Biochemist: The target is a leucine-responsive transcriptional regulator of the Lrp/AsnC family, from Pseudomonadota. Its site is a helix and a neighbouring beta strand, and the binder is a 72-residue minibinder.

Target sequence: MRPPVLDMFDLRILRELQEDGRLTNAELSERIGLSPSPCLRRTRRLEEEGLIAGYQARLGAPRLGLGVLAFIQVHLERQVDAAARDFEAAVLALPQVIACYSVTGDSDYLLHVVCEDLEGFAHFAHDILMGLPGVRGVRSSLALKRVKESQRLPLDHLRAVPASPDSAAEKLGNDSHGSKRRP

Starting binder: MKKIEEKSAFMKEDKVSIAIRFLILEDDDGNIEVVVPEIEYAKADDKEFIEEHKNAKKFETGEEMLEWAKSQ

Structure prediction before any mutation:
Amino acid sequence: MRPPVLDMFDLRILRELQEDGRLTNAELSERIGLSPSPCLRRTRRLEEEGLIAGYQARLGAPRLGLGVLAFIQVHLERQVDAAARDFEAAVLALPQVIACYSVTGDSDYLLHVVCEDLEGFAHFAHDILMGLPGVRGVRSSLALKRVKESQRLPLDHLRAVPASPDSAAEKLGNDSHGSKRRP
Amino acid sequence: MKKIEEKSAFMKEDKVSIAIRFLILEDDDGNIEVVVPEIEYAKADDKEFIEEHKNAKKFETGEEMLEWAKSQ
Repeated sequence: MRPPVLDMFDLRILRELQEDGRLTNAELSERIGLSPSPCLRRTRRLEEEGLIAGYQARLGAPRLGLGVLAFIQVHLERQVDAAARDFEAAVLALPQVIACYSVTGDSDYLLHVVCEDLEGFAHFAHDILMGLPGVRGVRSSLALKRVKESQRLPLDHLRAVPASPDSAAEKLGNDSHGSKRRP
Repeated sequence: MKKIEEKSAFMKEDKVSIAIRFLILEDDDGNIEVVVPEIEYAKADDKEFIEEHKNAKKFETGEEMLEWAKSQ
């Protein structure tokens, strides 16, 4: 599915909400230069189209007692597609796994895992992960330091189209650099 | 901190073979810290895995292994 065409207001909405998802519609509309009604309609469209995938609190895992962060390479048995499907279904049910990717290279999957401590990680890897369908082996890299964990997506590759003449009726305020009036 | 030594251990528990890598780090005050950057698991009958780790020090319990890893 192709992404919809974004104008400069759509892009500003994405940028502002990515910084602060708790902005009210009134605050957002003022920041981007639209009246509240068209701002809300555009925001809802961005949500419906999946450009805004959701809103959620960002939890501080170490302060919540999740002291182990691990990235796990999983090797499946050299067998049929059924083992991969069974593995993927099982992983979806594991709360310790906050992301799972099918990857290229020497391993079949890369997991992003959080656990309370090293003992909890050992139980997860030894008793749970190694017991999943088709798992031959697991290589875990445990994070020593959290150097960067940004939630912000780079958006500079997006090229806004010019705002349509119809969206001029939606504006709140005007250009501070001078309006020109012509007969 | 800087790495001063790397140690490798191997053990079996139940039906799983476990290979563990330890890093021995030194802080600016000369204090020693032992961390675990990597743990590998395989089925206990995985002969390639056992051969790959044949030179690692072998232990029967995790307690023995941790005591050894901390010793200098």

How do they meet?

Structural biologist: The binder's fourth strand pairs with the target's strand, from Val138 to Leu142. Binder Ile39 touches target Phe121 and Leu142, while binder Tyr41 lies against target Ala125, His126, Met130 and Val138. Nothing here is measured: the structures are predicted, and each effect is judged by the model's score for the interface.

Biochemist: The first step is E13N/I39S/E48Q. What happens?

Structural biologist: Computed binding goes down sharply. Binder Ser39 keeps the backbone pairing with target Ser140 and adds a hydrogen bond, but loses Phe121 and Leu142, probably being too small and polar for that greasy patch. Binder positions 13, 14 and 18 also stop packing against target His126.

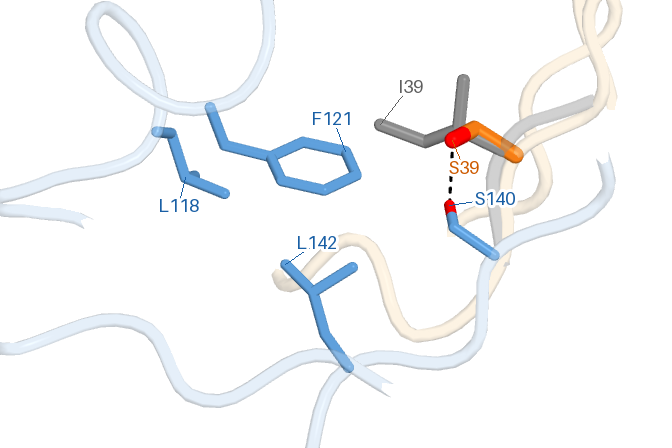
I39S beside Leu118, Phe121, Ser140 and Leu142, with the old side chain gray, the new one orange and target residues blue. Dashes in these pictures mark polar contacts in a single prediction; the description keeps to bonds found in a majority of the models.

Biochemist: Back to the parent sequence, our best so far. What about V35W/I39M/K43F?

Structural biologist: It is far inferior by the score, with no reliable pose to inspect. The binder's Val35, Ile39 and Lys43 touched target Leu144, Phe121 and Met130, respectively, and any of the replacements could be responsible.

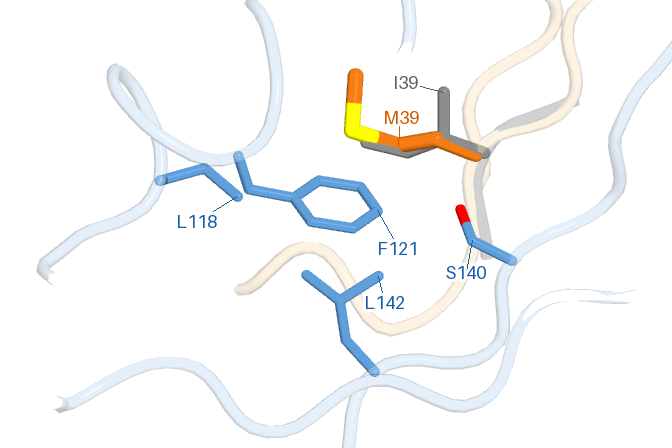
I39M with target Leu118, Phe121, Ser140 and Leu142.

Biochemist: And V36F/E38D/E40K?

Structural biologist: That is predicted to bind worse. Binder Phe36 reaches target Leu118, and Asp38 retains a salt bridge to target Arg139. But Lys40 replaces the other bridge to that arginine with a nearby positive charge, so repulsion is a likely cost.

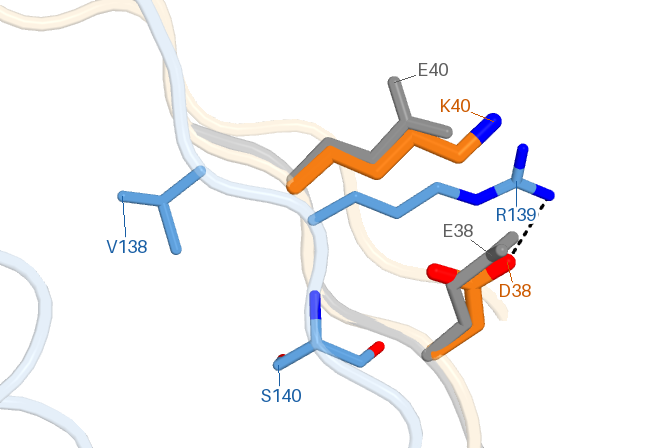
E40K/E38D with target Val138, Arg139 and Ser140.

Biochemist: What does L23K/I39Y/D46A do?

Structural biologist: Computed binding drops a long way, and the model cannot place the binder with confidence. Its Leu23 and Asp46 only grazed the target, which makes Tyr39 a suspect: the ring may not fit beside target Phe121. Lys23 could also unsettle the binder's own fold.

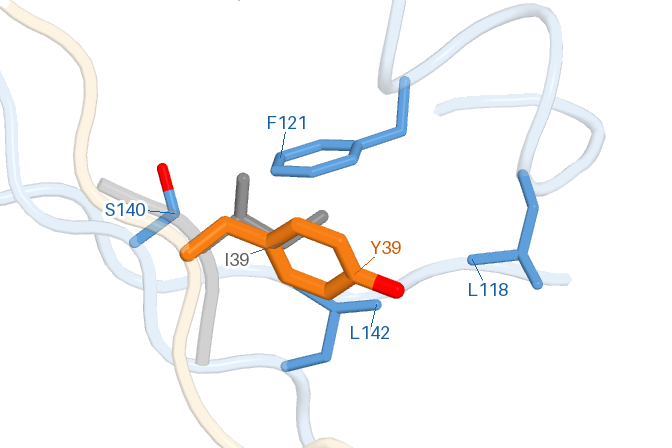
I39Y with target Leu118, Phe121, Ser140 and Leu142.

Biochemist: How does D14F/V35S/V36L fare?

Structural biologist: Much worse by the score, again without a trustworthy pose. Binder Asp14 rested on target His126, and Val35 on target Leu144. Serine would offer that leucine less nonpolar surface, but the cause remains open.

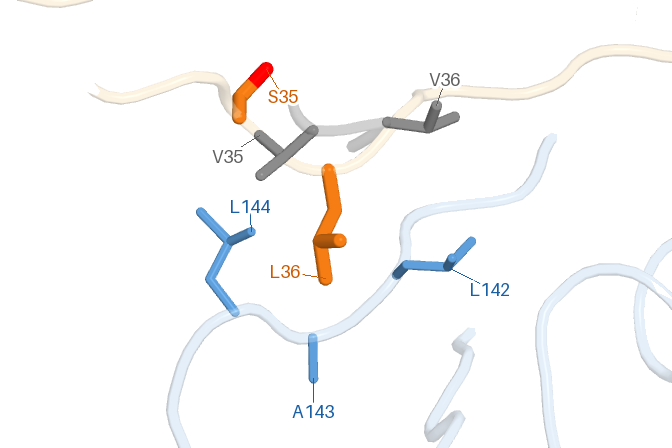
V36L/V35S with target Leu142, Ala143 and Leu144.

Biochemist: Next is L23A/P37R/I39V.

Structural biologist: It is inferior by the score. Binder Arg37 keeps the backbone bond to target Leu142 and gains contact with Leu144. Val39, a carbon shorter than isoleucine, still touches target Phe121 but no longer Leu142, and binder Ile18 leaves target His126. Thinner packing may explain the loss.

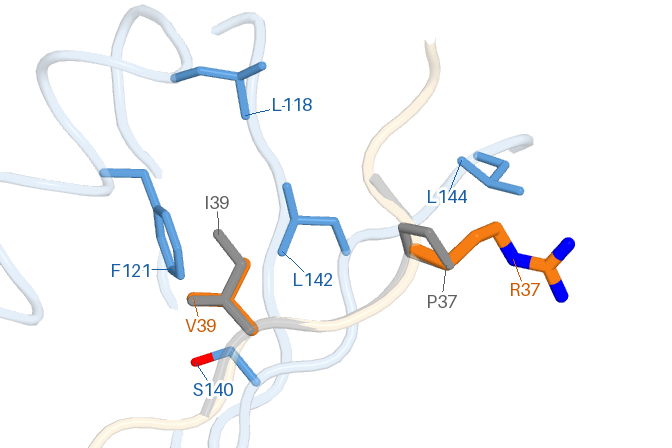
I39V/P37R with target Leu118, Phe121, Ser140, Leu142 and Leu144.

Biochemist: What about E13M/E38L/Y41F?

Structural biologist: Computed binding goes down. Binder Phe41 preserves the tyrosine's contacts, but Leu38 cannot form a salt bridge with target Arg139. Met13 only brushes target His126, which also loses binder Asp14 and Ile18.

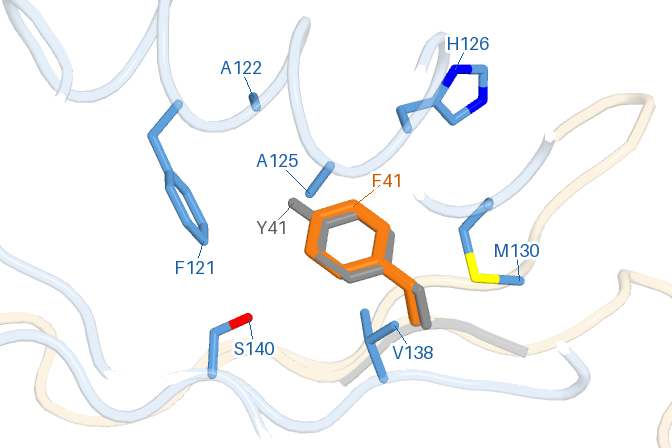
Y41F with target Phe121, Ala125, His126, Met130 and Val138.

Biochemist: And V16P/I39A/Y41M?

Structural biologist: The design is predicted to bind far worse, and no dependable pose emerges. Plausibly, Ala39 and Met41 fill less of the hydrophobic surface between the target's helix and strand, while proline disrupts the binder strand where Val16 met target His126 and Met130.

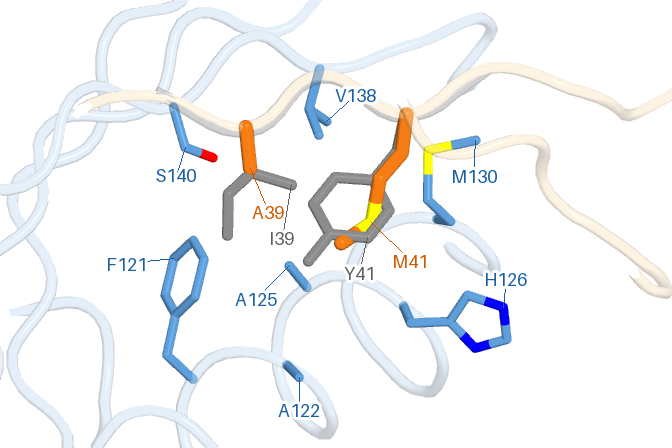
Y41M/I39A with target Phe121, Ala125, His126, Met130, Val138 and Ser140.

Biochemist: Where does E13R/E40D/K43E land?

Structural biologist: Far below the parent sequence by the score. The binder shifts, with its Arg13 forming a salt bridge to target Glu119 and its Asp40 holding no lasting contact. Binder Glu43 lies against target His126, giving up the lysine's hydrogen bond to the Met130 backbone. With the whole pose moving, blame is hard to assign.

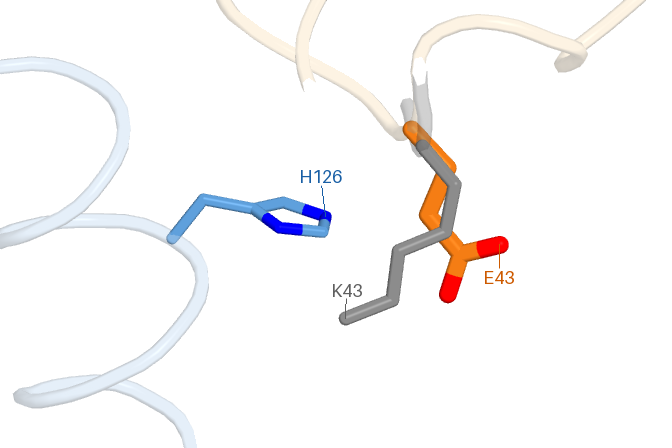
K43E near target His126, with the old binder laid onto the new pose.

Biochemist: What comes of I18W/Y41F/K43E?

Structural biologist: Computed binding falls steeply, although binder Trp18 adds target Ala122 and Phe41 keeps the ring's contacts. Binder Glu43 trades target Met130 for Arg136 and sits near the like-charged target Glu77. A carboxylate cannot donate a hydrogen bond to a backbone carbonyl as lysine can, which may matter in both Glu43 designs.

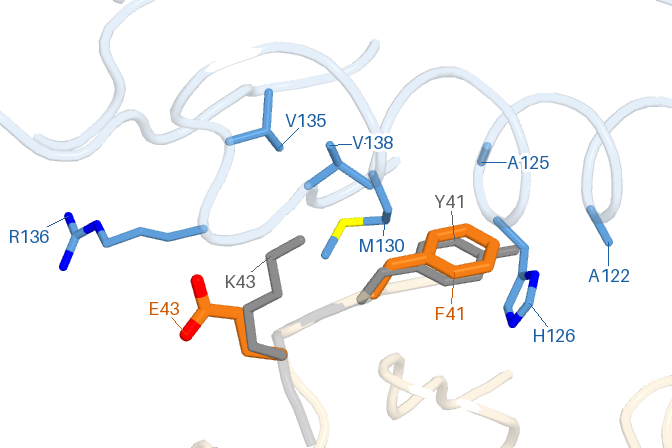
Y41F/K43E with target Ala125, His126, Met130, Arg136 and Val138.

Biochemist: How about V16I/K43R/M65A?

Structural biologist: This is predicted to bind better and becomes the parent sequence. Binder Arg43 hydrogen-bonds to the backbone of target Val135 as well as Met130, as its broad guanidinium group allows. The slightly larger Ile16 still rests on target His126 and Met130, and position 65 stays off the interface. The added bond is an attractive explanation, though no change is isolated.

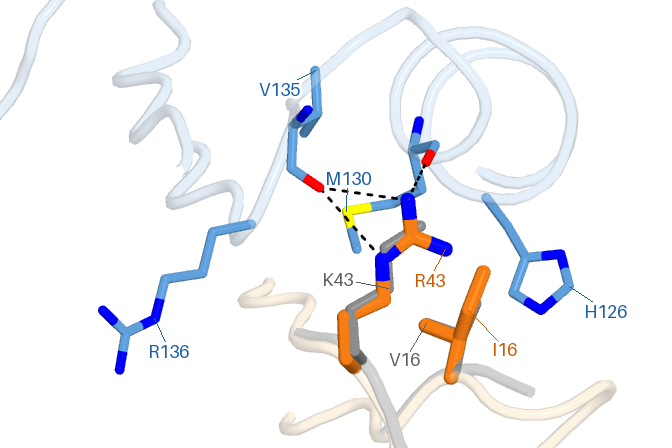
K43R/V16I with target His126, Met130, Val135 and Arg136.

Biochemist: On that background, what does E13K/E40D/A42G do?

Structural biologist: Computed binding goes up, so these changes are carried forward too. Binder Asp40 keeps the salt bridge to target Arg139 and adds a hydrogen bond to the Ser140 backbone, although binder Glu38 loses its bridge. Lys13 and Gly42 make the same contacts as their predecessors. Aspartate also appeared in the shifted design, so any benefit seems to depend on context.

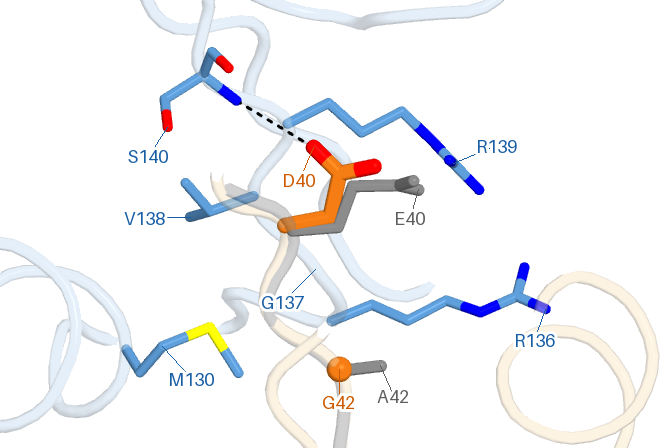
E40D/A42G with target Met130, Arg136, Gly137, Arg139 and Ser140.

Biochemist: And Y41H/G42E/F49Y?

Structural biologist: It is far inferior to the new parent sequence by the score, with no credible pose. Binder positions 42 and 49 scarcely met the target, whereas Tyr41 was central. Histidine may be too small and polar beside target Ala125, Met130 and Val138.

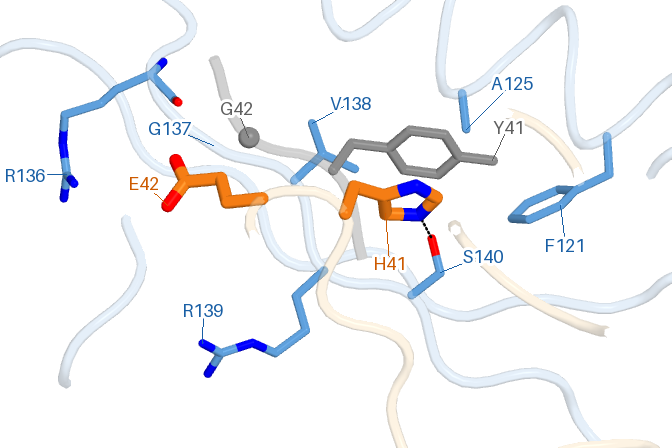
Y41H/G42E with target Phe121, Ala125, Arg136, Gly137, Val138 and Arg139.

Biochemist: What happens with I16Y/D40Y/H53E?

Structural biologist: It is predicted to bind much worse. Binder Tyr40 lies on target Val138 and Arg139 but forfeits the aspartate's salt bridge and hydrogen bond, and the return of binder Glu38's bridge apparently does not compensate. Tyr16 keeps its contacts, while binder Ile18 loses target His126.

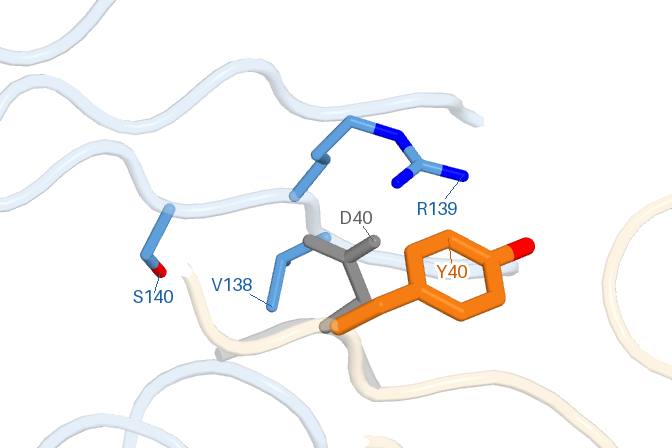
D40Y with target Val138, Arg139 and Ser140.

Biochemist: What about I16Y/P37H/Y41F?

Structural biologist: Computed binding goes far down, although the changed positions all keep their partners. Binder Ile18 again loses target His126, perhaps crowded out by Tyr16, but the contacts do not explain so large a drop.

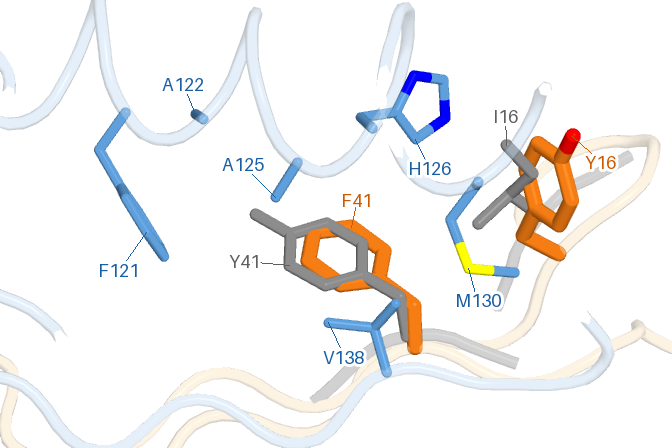
Y41F/I16Y with target Phe121, Ala122, Ala125, His126, Met130 and Val138.

Biochemist: Which design is best overall?

Structural biologist: The one carrying E13K/V16I/E40D/A42G/K43R/M65A. It has a confidently modelled interface and is predicted to bind far better than the start.

Final binder: MKKIEEKSAFMKKDKISIAIRFLILEDDDGNIEVVVPEIDYGRADDKEFIEEHKNAKKFETGEEALEWAKSQ

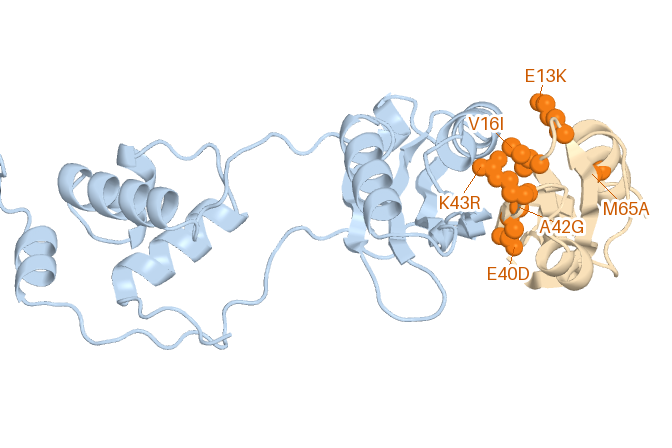
The whole final complex, with the target pale blue, the binder pale orange and side chains that differ from the start as orange spheres.

Biochemist: So what does this target want from a binder?

Structural biologist: The predictions favor backbone pairing of binder positions 37, 39 and 41 with target Leu142, Ser140 and Val138. Side chains then anchor that strand: isoleucine at 39 against target Phe121, and tyrosine at 41 against Ala125, His126, Met130 and Val138. Every design replacing either fares worse, though always alongside other changes.

They also favor an acid at binder position 40 facing target Arg139, a hydrogen-bond donor such as arginine at 43 for the Met130 and Val135 backbone, and aliphatic residues at 16 and 18 covering His126. They disfavor lysine or tyrosine at 40, glutamate at 43, and aromatic bulk or proline at 16.